# Nanobody variants against a DUF309 domain-containing protein from a Marinimicrobia bacterium

Target sequence: MLTNEEKVNHLFEAGRRLFNSGEYFDAHEEWEEMWSEFNLPDRLFVQGLIQVTVSLYHLLTGNLKGSRNLMGRAIDKLTRRGPNGGRWNPSQRGINSTTFIEEIERCAKEINRIDNPADFNWNLVPRLQSAEKNREEEQL

Starting nanobody, numbered sequentially along the chain: QVQLVESGGGLVQVGGSLRLSCVVSGSVSRLYAMGWYRQAPGKRREMVADIYINGNTNYAGSVKGRFTISRDNAKKTSYLQMNNVKPEDTGVYYCRLVSLRIYWGQGTQVTVSS

Computed backbone of the complex, before any changes:
């Protein structure tokens, strides 16, 4: 039987793997279960990740307006709502969150610049890399 | 290597119909969006139609109601059904695939004659 902490970690890692493979709808479902079913000390961080993920799903389905709205809300949570003067821990939940957030900000600029969702540059989407492994892994 | 191969172009009379096909060959992990663009001589390449992973579509105003884009994900193929063609539809039609990169076909000529 898994503890609540083990269940939370399992859901987070499942969502991370799905996000990194481009399965954005399924990734958000794992993280939404995590967010809705457990008391999280970093609820706004997780909600920010969910909103990034749903924003990217909106792009996949051609909904640029929905993508922009959710990305704006995500950026607010990830850059302004952290406990350290608006910032989150650089290794929040064991990921390289500083790099991820910087790269997502670049995605947000592209989403706001393009007129056609089919013009989005999918190479801008970062992987959620482990904070410990980030220095040893291949370039994206 | 990923390649996009268009077929179905040619001559068509004003008011007629033509169906273009584009087959994606090679190893590609995602078919996020597929589209058709066209270029007349001396003009910029313009969007004609896009179809997204869930079947949502977007059309240029000049073709709405006359052209229909569709996709068959199992065959990695997109189709452009062109009905009631007009002289301004003449041009080279390029297939476009949005994956991690954007890929283009070599183009197929469509010529609308009176």

Binding was never measured; all structures and outcomes here were computed.

## V28I + V98N

With V28I + V98N, predicted affinity rose sharply, and this variant became the parent sequence. In the binder's CDR3, V98 had simply rested against target A118, whereas N98 hydrogen-bonded to the backbone of A118 and F120. Binder A33 also settled against A118. Position 28, in CDR1, made no lasting contact with either side chain, so the asparagine was the likelier source of the gain, though it was not tested alone.

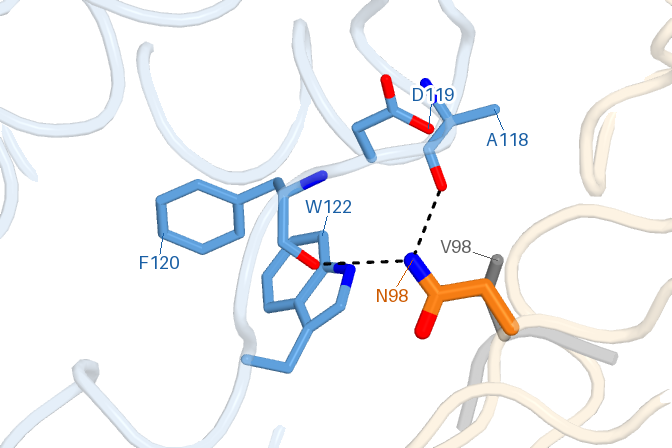
V98N beside target A118, F120 and W122, with the old side chain gray, the new one orange and target residues blue. Dashes in these pictures mark polar contacts in a single prediction; the description keeps to bonds found in a majority of the models.

## A33M + I53N + L100K

Predicted affinity fell steeply for A33M + I53N + L100K, and the model could not place the nanobody reliably. In the parent sequence, A33 lay against target A118, I53 in CDR2 met target L60 through packing and a backbone hydrogen bond, and the L100 backbone bonded to target N123. Methionine may have been too long for the space beside A118, but the swaps could not be separated.

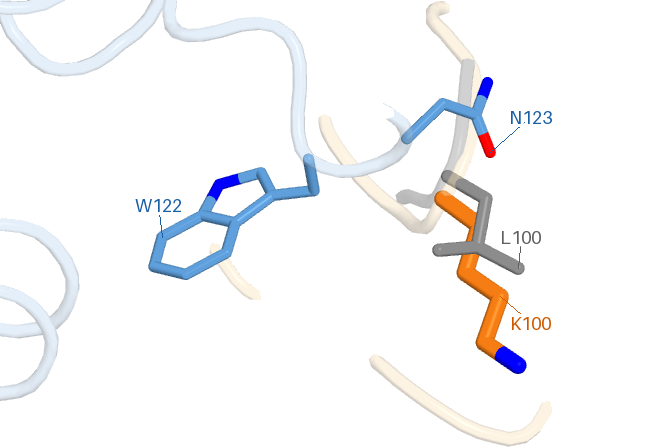
L100K near target W122 and N123, overlaid on the parent's pose.

## Y52F + N98V + L100G

Y52F + N98V + L100G was predicted to diminish binding greatly. In CDR2, F52 kept the tyrosine's packing on target L60, T61, G62, P117 and A118, but without a hydroxyl it lost the hydrogen bonds to N116 and the A118 backbone. V98 gave up the asparagine's bonds, and G100 only grazed target W122 and N123. Binder Y32 and A33 also lost their packing on W122 and A118, respectively. The ring alone apparently could not make up for the missing polar contacts.

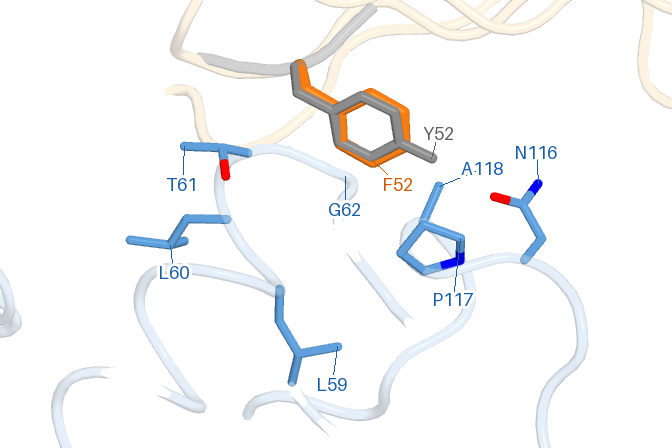
Y52F among target L60, T61, G62, N116, P117 and A118.

## Y52I + N56Q

The Y52I + N56Q variant had a far lower predicted affinity. I52, with neither ring nor hydroxyl, retained only the packing on target T61 and A118. The longer Q56 lost the bond that binder N56 had made to the T61 backbone. Hydrogen bonds also vanished from binder framework residue Y37 to target N116, from I53 to L60 and from L100 to N123, suggesting a general loosening.

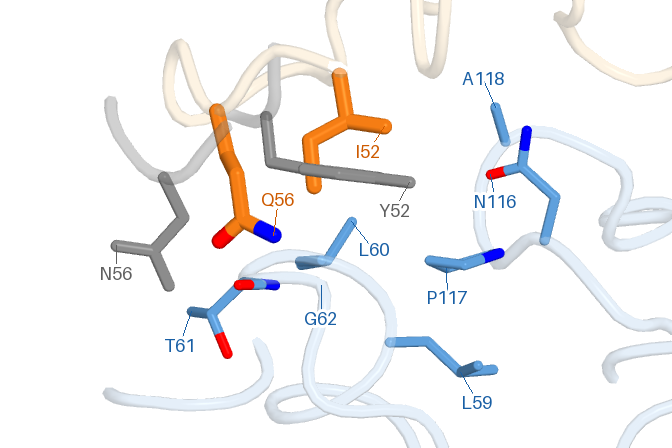
Y52I + N56Q with target T61, G62, N116 and A118.

## Y52W + N98L

Y52W + N98L sent predicted affinity down sharply and left no dependable model of the complex. Tryptophan is bulkier than tyrosine and lacks its hydroxyl, while leucine's side chain cannot reproduce the bonds from binder N98 to the target backbone. Either change could have been responsible.

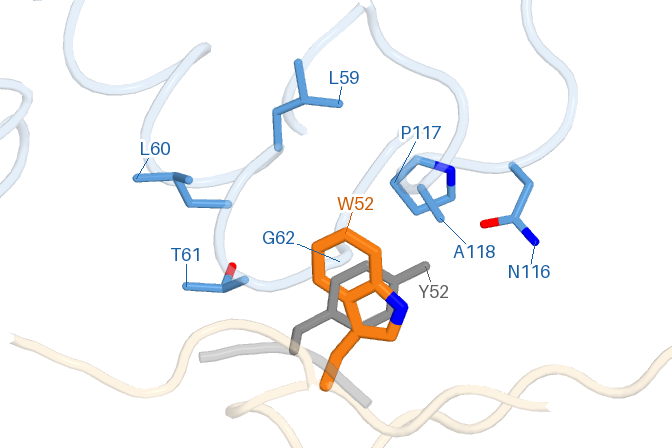
Y52W beside target L60, T61, N116, P117 and A118.

## Y32Q + Y52L + N54H

Predicted affinity was much lower with Y32Q + Y52L + N54H, and the binding mode was uncertain. In the parent sequence, Y32 in CDR1 lay against the hydrophobic target residues L60 and W122, and N54 in CDR2 touched target T61. Removing the rings of both Y32 and Y52 probably cost too much packing, and the histidine's part could not be judged.

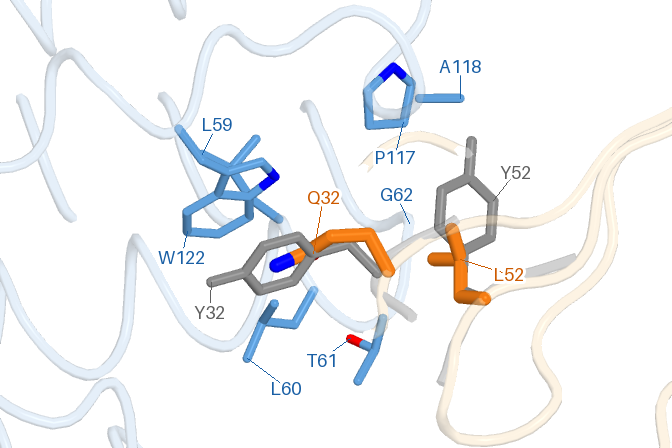
Y52L and Y32Q on the parent's pose, near target L60, A118 and W122.

## D50N + I53D + R96M

A large drop in predicted affinity followed D50N + I53D + R96M, with no trustworthy placement on the target. Binder D50 had hydrogen-bonded to target N116 and packed on A118, while R96 in CDR3 had bonded to the A118 backbone and formed a salt bridge with D119. Methionine can do neither of the arginine's jobs. D53 also put a charge where a hydrophobic side chain had met target L60, another plausible cost.

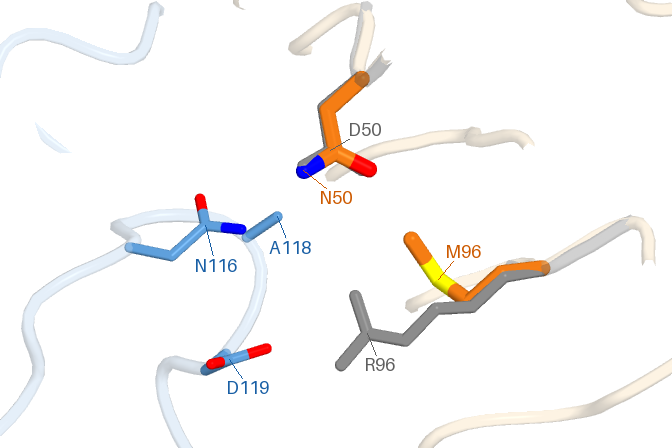
D50N and R96M superimposed on the parent's pose, with target N116, A118 and D119.

## R30Q + Y32V

For R30Q + Y32V, predicted affinity fell a long way. R30 in CDR1 had hydrogen-bonded to the backbone of target S21 and G22 and paired with E23; the shorter, neutral Q30 merely brushed G22 and L60. V32 still touched target L60 and W122, though valine offers much less surface than tyrosine. Both changes may have weakened the hold of CDR1.

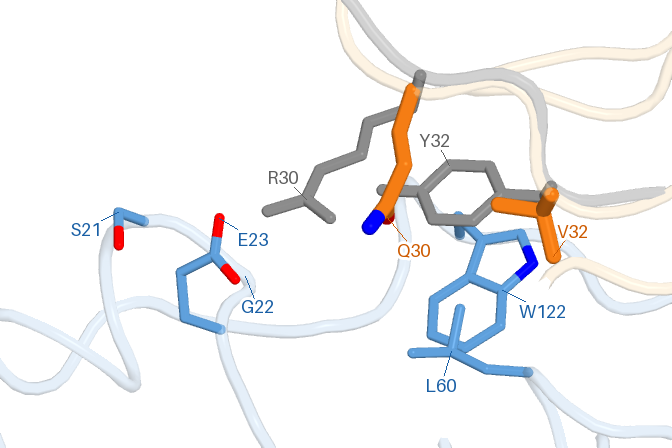
R30Q + Y32V with target S21, G22, E23, L60 and W122.

## Y32F + Y52R

Y32F + Y52R was predicted to diminish binding severely, and no convincing complex emerged. Phenylalanine preserved the ring at binder position 32. That made R52 the stronger suspect, since it brought a flexible, charged chain to the spot where a flat ring had covered target P117 and A118.

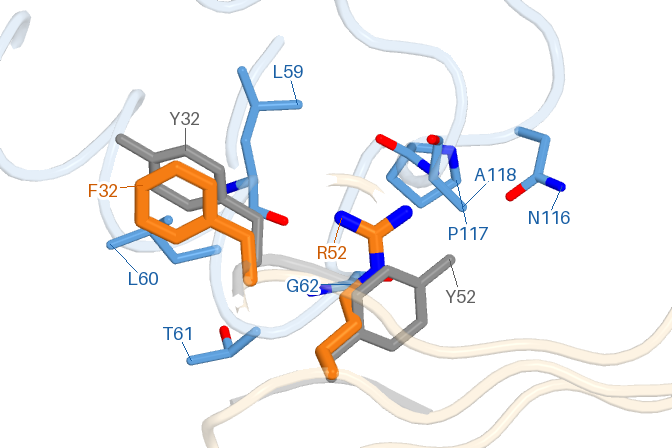
Y52R and Y32F laid onto the parent's pose, near target L60, N116, P117 and A118.

## I53L + N98V + L100G

Predicted affinity was again far lower with I53L + N98V + L100G, and the nanobody's position was unresolved. I53L changed the shape of the side chain facing target L60 but kept it hydrophobic. The other swaps repeated an earlier pairing, and valine's inability to bond to the backbone of target A118 and F120 offered a common explanation.

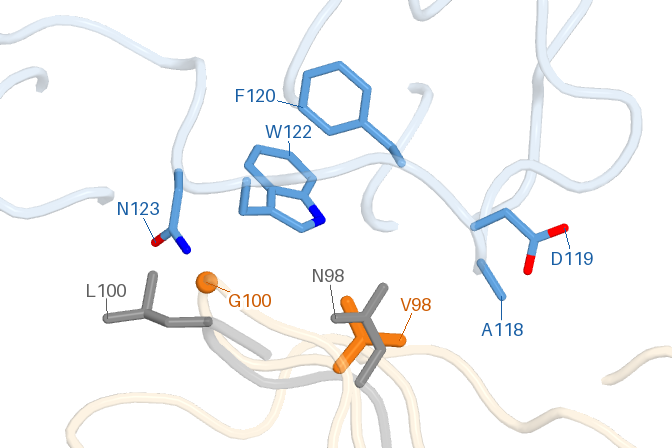
N98V and L100G beside target A118, F120, W122 and N123.

## Y52Q + R96K + S99H

With Y52Q + R96K + S99H, predicted affinity fell heavily and the model found no reliable docking. Glutamine can hydrogen-bond but lacks the broad face of binder Y52. Lysine kept the charge that had paired with target D119, without arginine's reach or bonding geometry. Binder S99 had scarcely reached target W122, so its old contacts said little about the histidine.

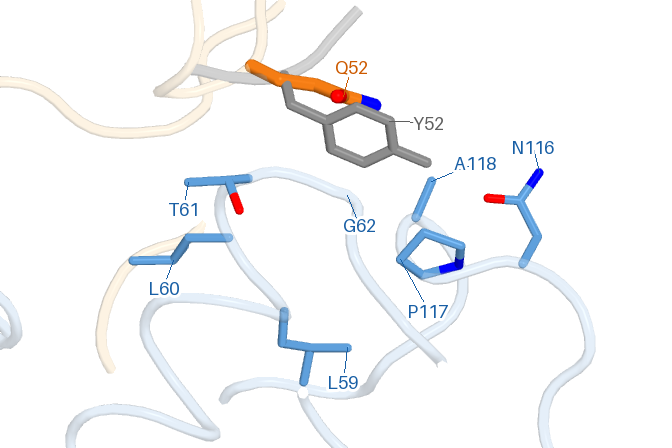
Y52Q among target T61, G62, N116, P117 and A118.

## D50E + N54F + L100I

D50E + N54F + L100I lowered predicted affinity, plainly but less drastically. E50 kept the aspartate's contacts with target N116 and A118, and F54 traded target T61 for packing on Y57 and L60. Nearby, binder Y52 lost contact with L60, I53 lost its backbone bond to it, and N56 touched T61 without hydrogen-bonding. I100 no longer bonded to target N123. The new aromatic packing apparently did not offset these losses.

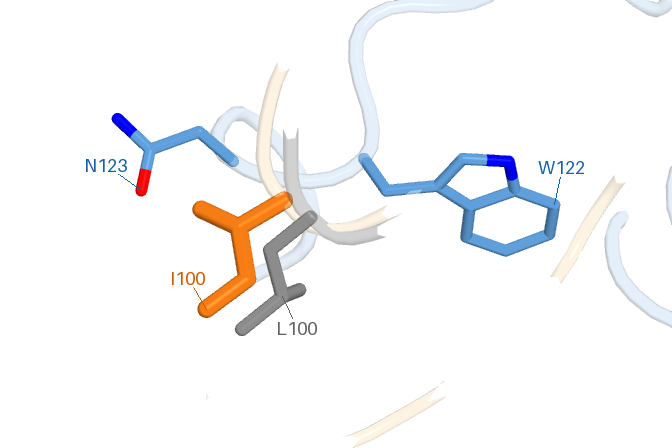
L100I next to target W122 and N123.

## N54Y + N56S + L100G

Predicted affinity was clearly higher for N54Y + N56S + L100G, which became the new parent sequence, still carrying V28I + V98N. Like F54, Y54 packed on target Y57 and L60, and again the Y52 contact and the I53 backbone bond with L60 disappeared. The salt bridge from binder R30 to target E23 went too.

This time, however, S56 kept the hydrogen bond to the target T61 backbone, and G100 kept the backbone bond to N123. Adding a ring while preserving those bonds may explain the gain, although no swap was isolated. Glycine's presence here also suggested that L100G had not been the main problem in earlier variants.

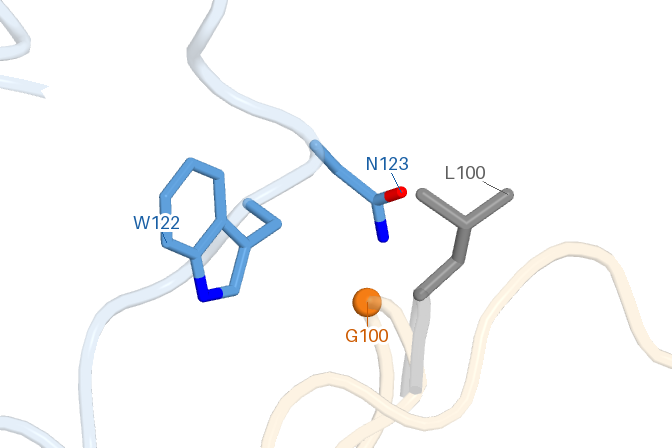
L100G next to target W122 and N123.

## Y32S + I53Y + N98H

Against the new parent sequence, Y32S + I53Y + N98H was predicted to diminish binding greatly, and it gave no credible complex. Serine removed the ring lying on target L60 and W122, while Y53 added bulk where isoleucine had met L60. Histidine, though polar, may not have matched the geometry of asparagine's bonds to target A118 and F120.

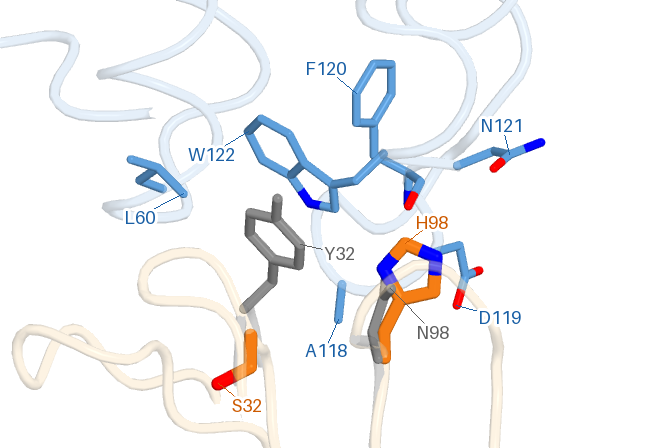
N98H and Y32S overlaid on the parent's pose, with target L60, A118, F120 and W122.

## Y32I + Y52P

Predicted affinity dropped far below that of the parent sequence with Y32I + Y52P, and the binding mode could not be established. Both tyrosine rings were gone, along with the hydroxyl that had reached target N116 and A118. Proline may also have distorted the CDR2 backbone.

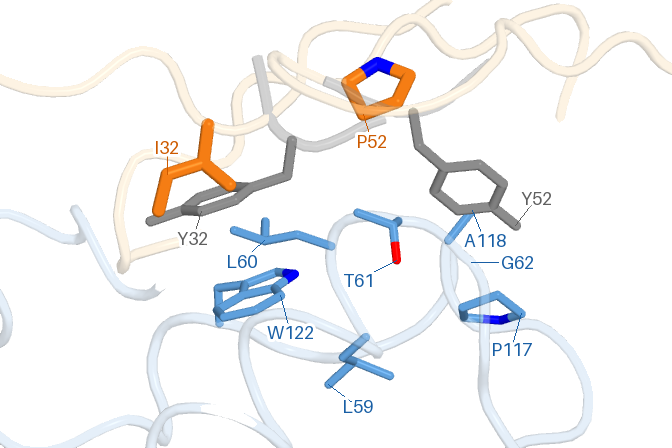
Y52P and Y32I near target L60, P117, A118 and W122.

## R30T + I53N

R30T + I53N brought a large fall in predicted affinity. The short T30 made no persistent contact, losing the arginine's bond to the target G22 backbone, and binder Y52 lost its bond to target A118. N53 still packed on target L60 and even restored the backbone hydrogen bond there, so that bond was not enough to compensate.

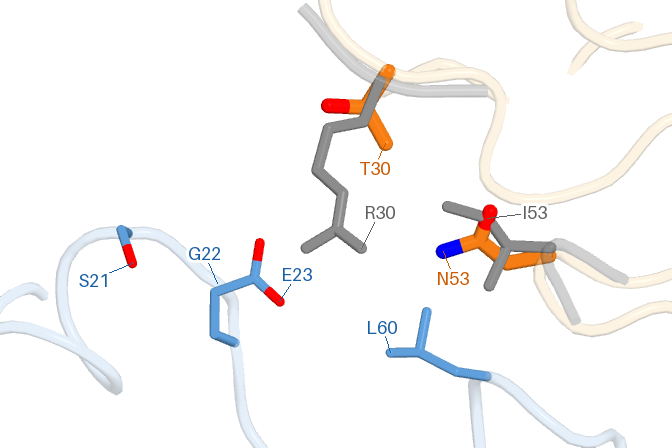
I53N and R30T with target S21, G22, E23 and L60.

## V28I + N54Y + N56S + V98N + L100G

The best design combined these swaps, with a confidently modelled interface and a predicted affinity far above that of the starting nanobody.

Final sequence: QVQLVESGGGLVQVGGSLRLSCVVSGSISRLYAMGWYRQAPGKRREMVADIYIYGSTNYAGSVKGRFTISRDNAKKTSYLQMNNVKPEDTGVYYCRLNSGRIYWGQGTQVTVSS

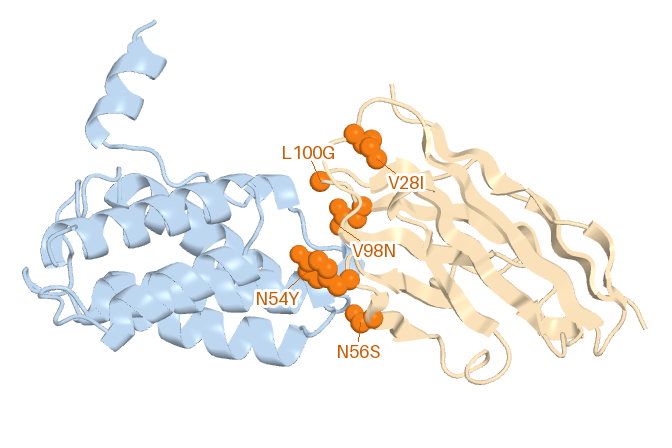
The final complex, with the target pale blue, the binder pale orange and the changed side chains as orange spheres.

The predictions favored a binder that hydrogen-bonds to the target's exposed backbone and covers its hydrophobic side chains with rings. Around target N116 to F120, that meant binder Y52 for its ring and hydroxyl, N98 for its amide, R96 to pair with D119, a small A33 against A118, and D50 and Y37 to bond to N116. Over target Y57, L60 and W122, it meant the aromatic Y32 and Y54, with the hydrophobic I53 between them on L60. At the edges, the model favored a long R30 reaching target G22, a short polar residue at 56 for T61, and a backbone at 100 able to reach N123, for which glycine sufficed.

Since every variant combined swaps, these preferences remain inferences. The predictions argued most consistently against replacing Y52, Y32 or N98, and also against shortening R30 or R96, or adding packing at the expense of the bonds to target T61 and N123.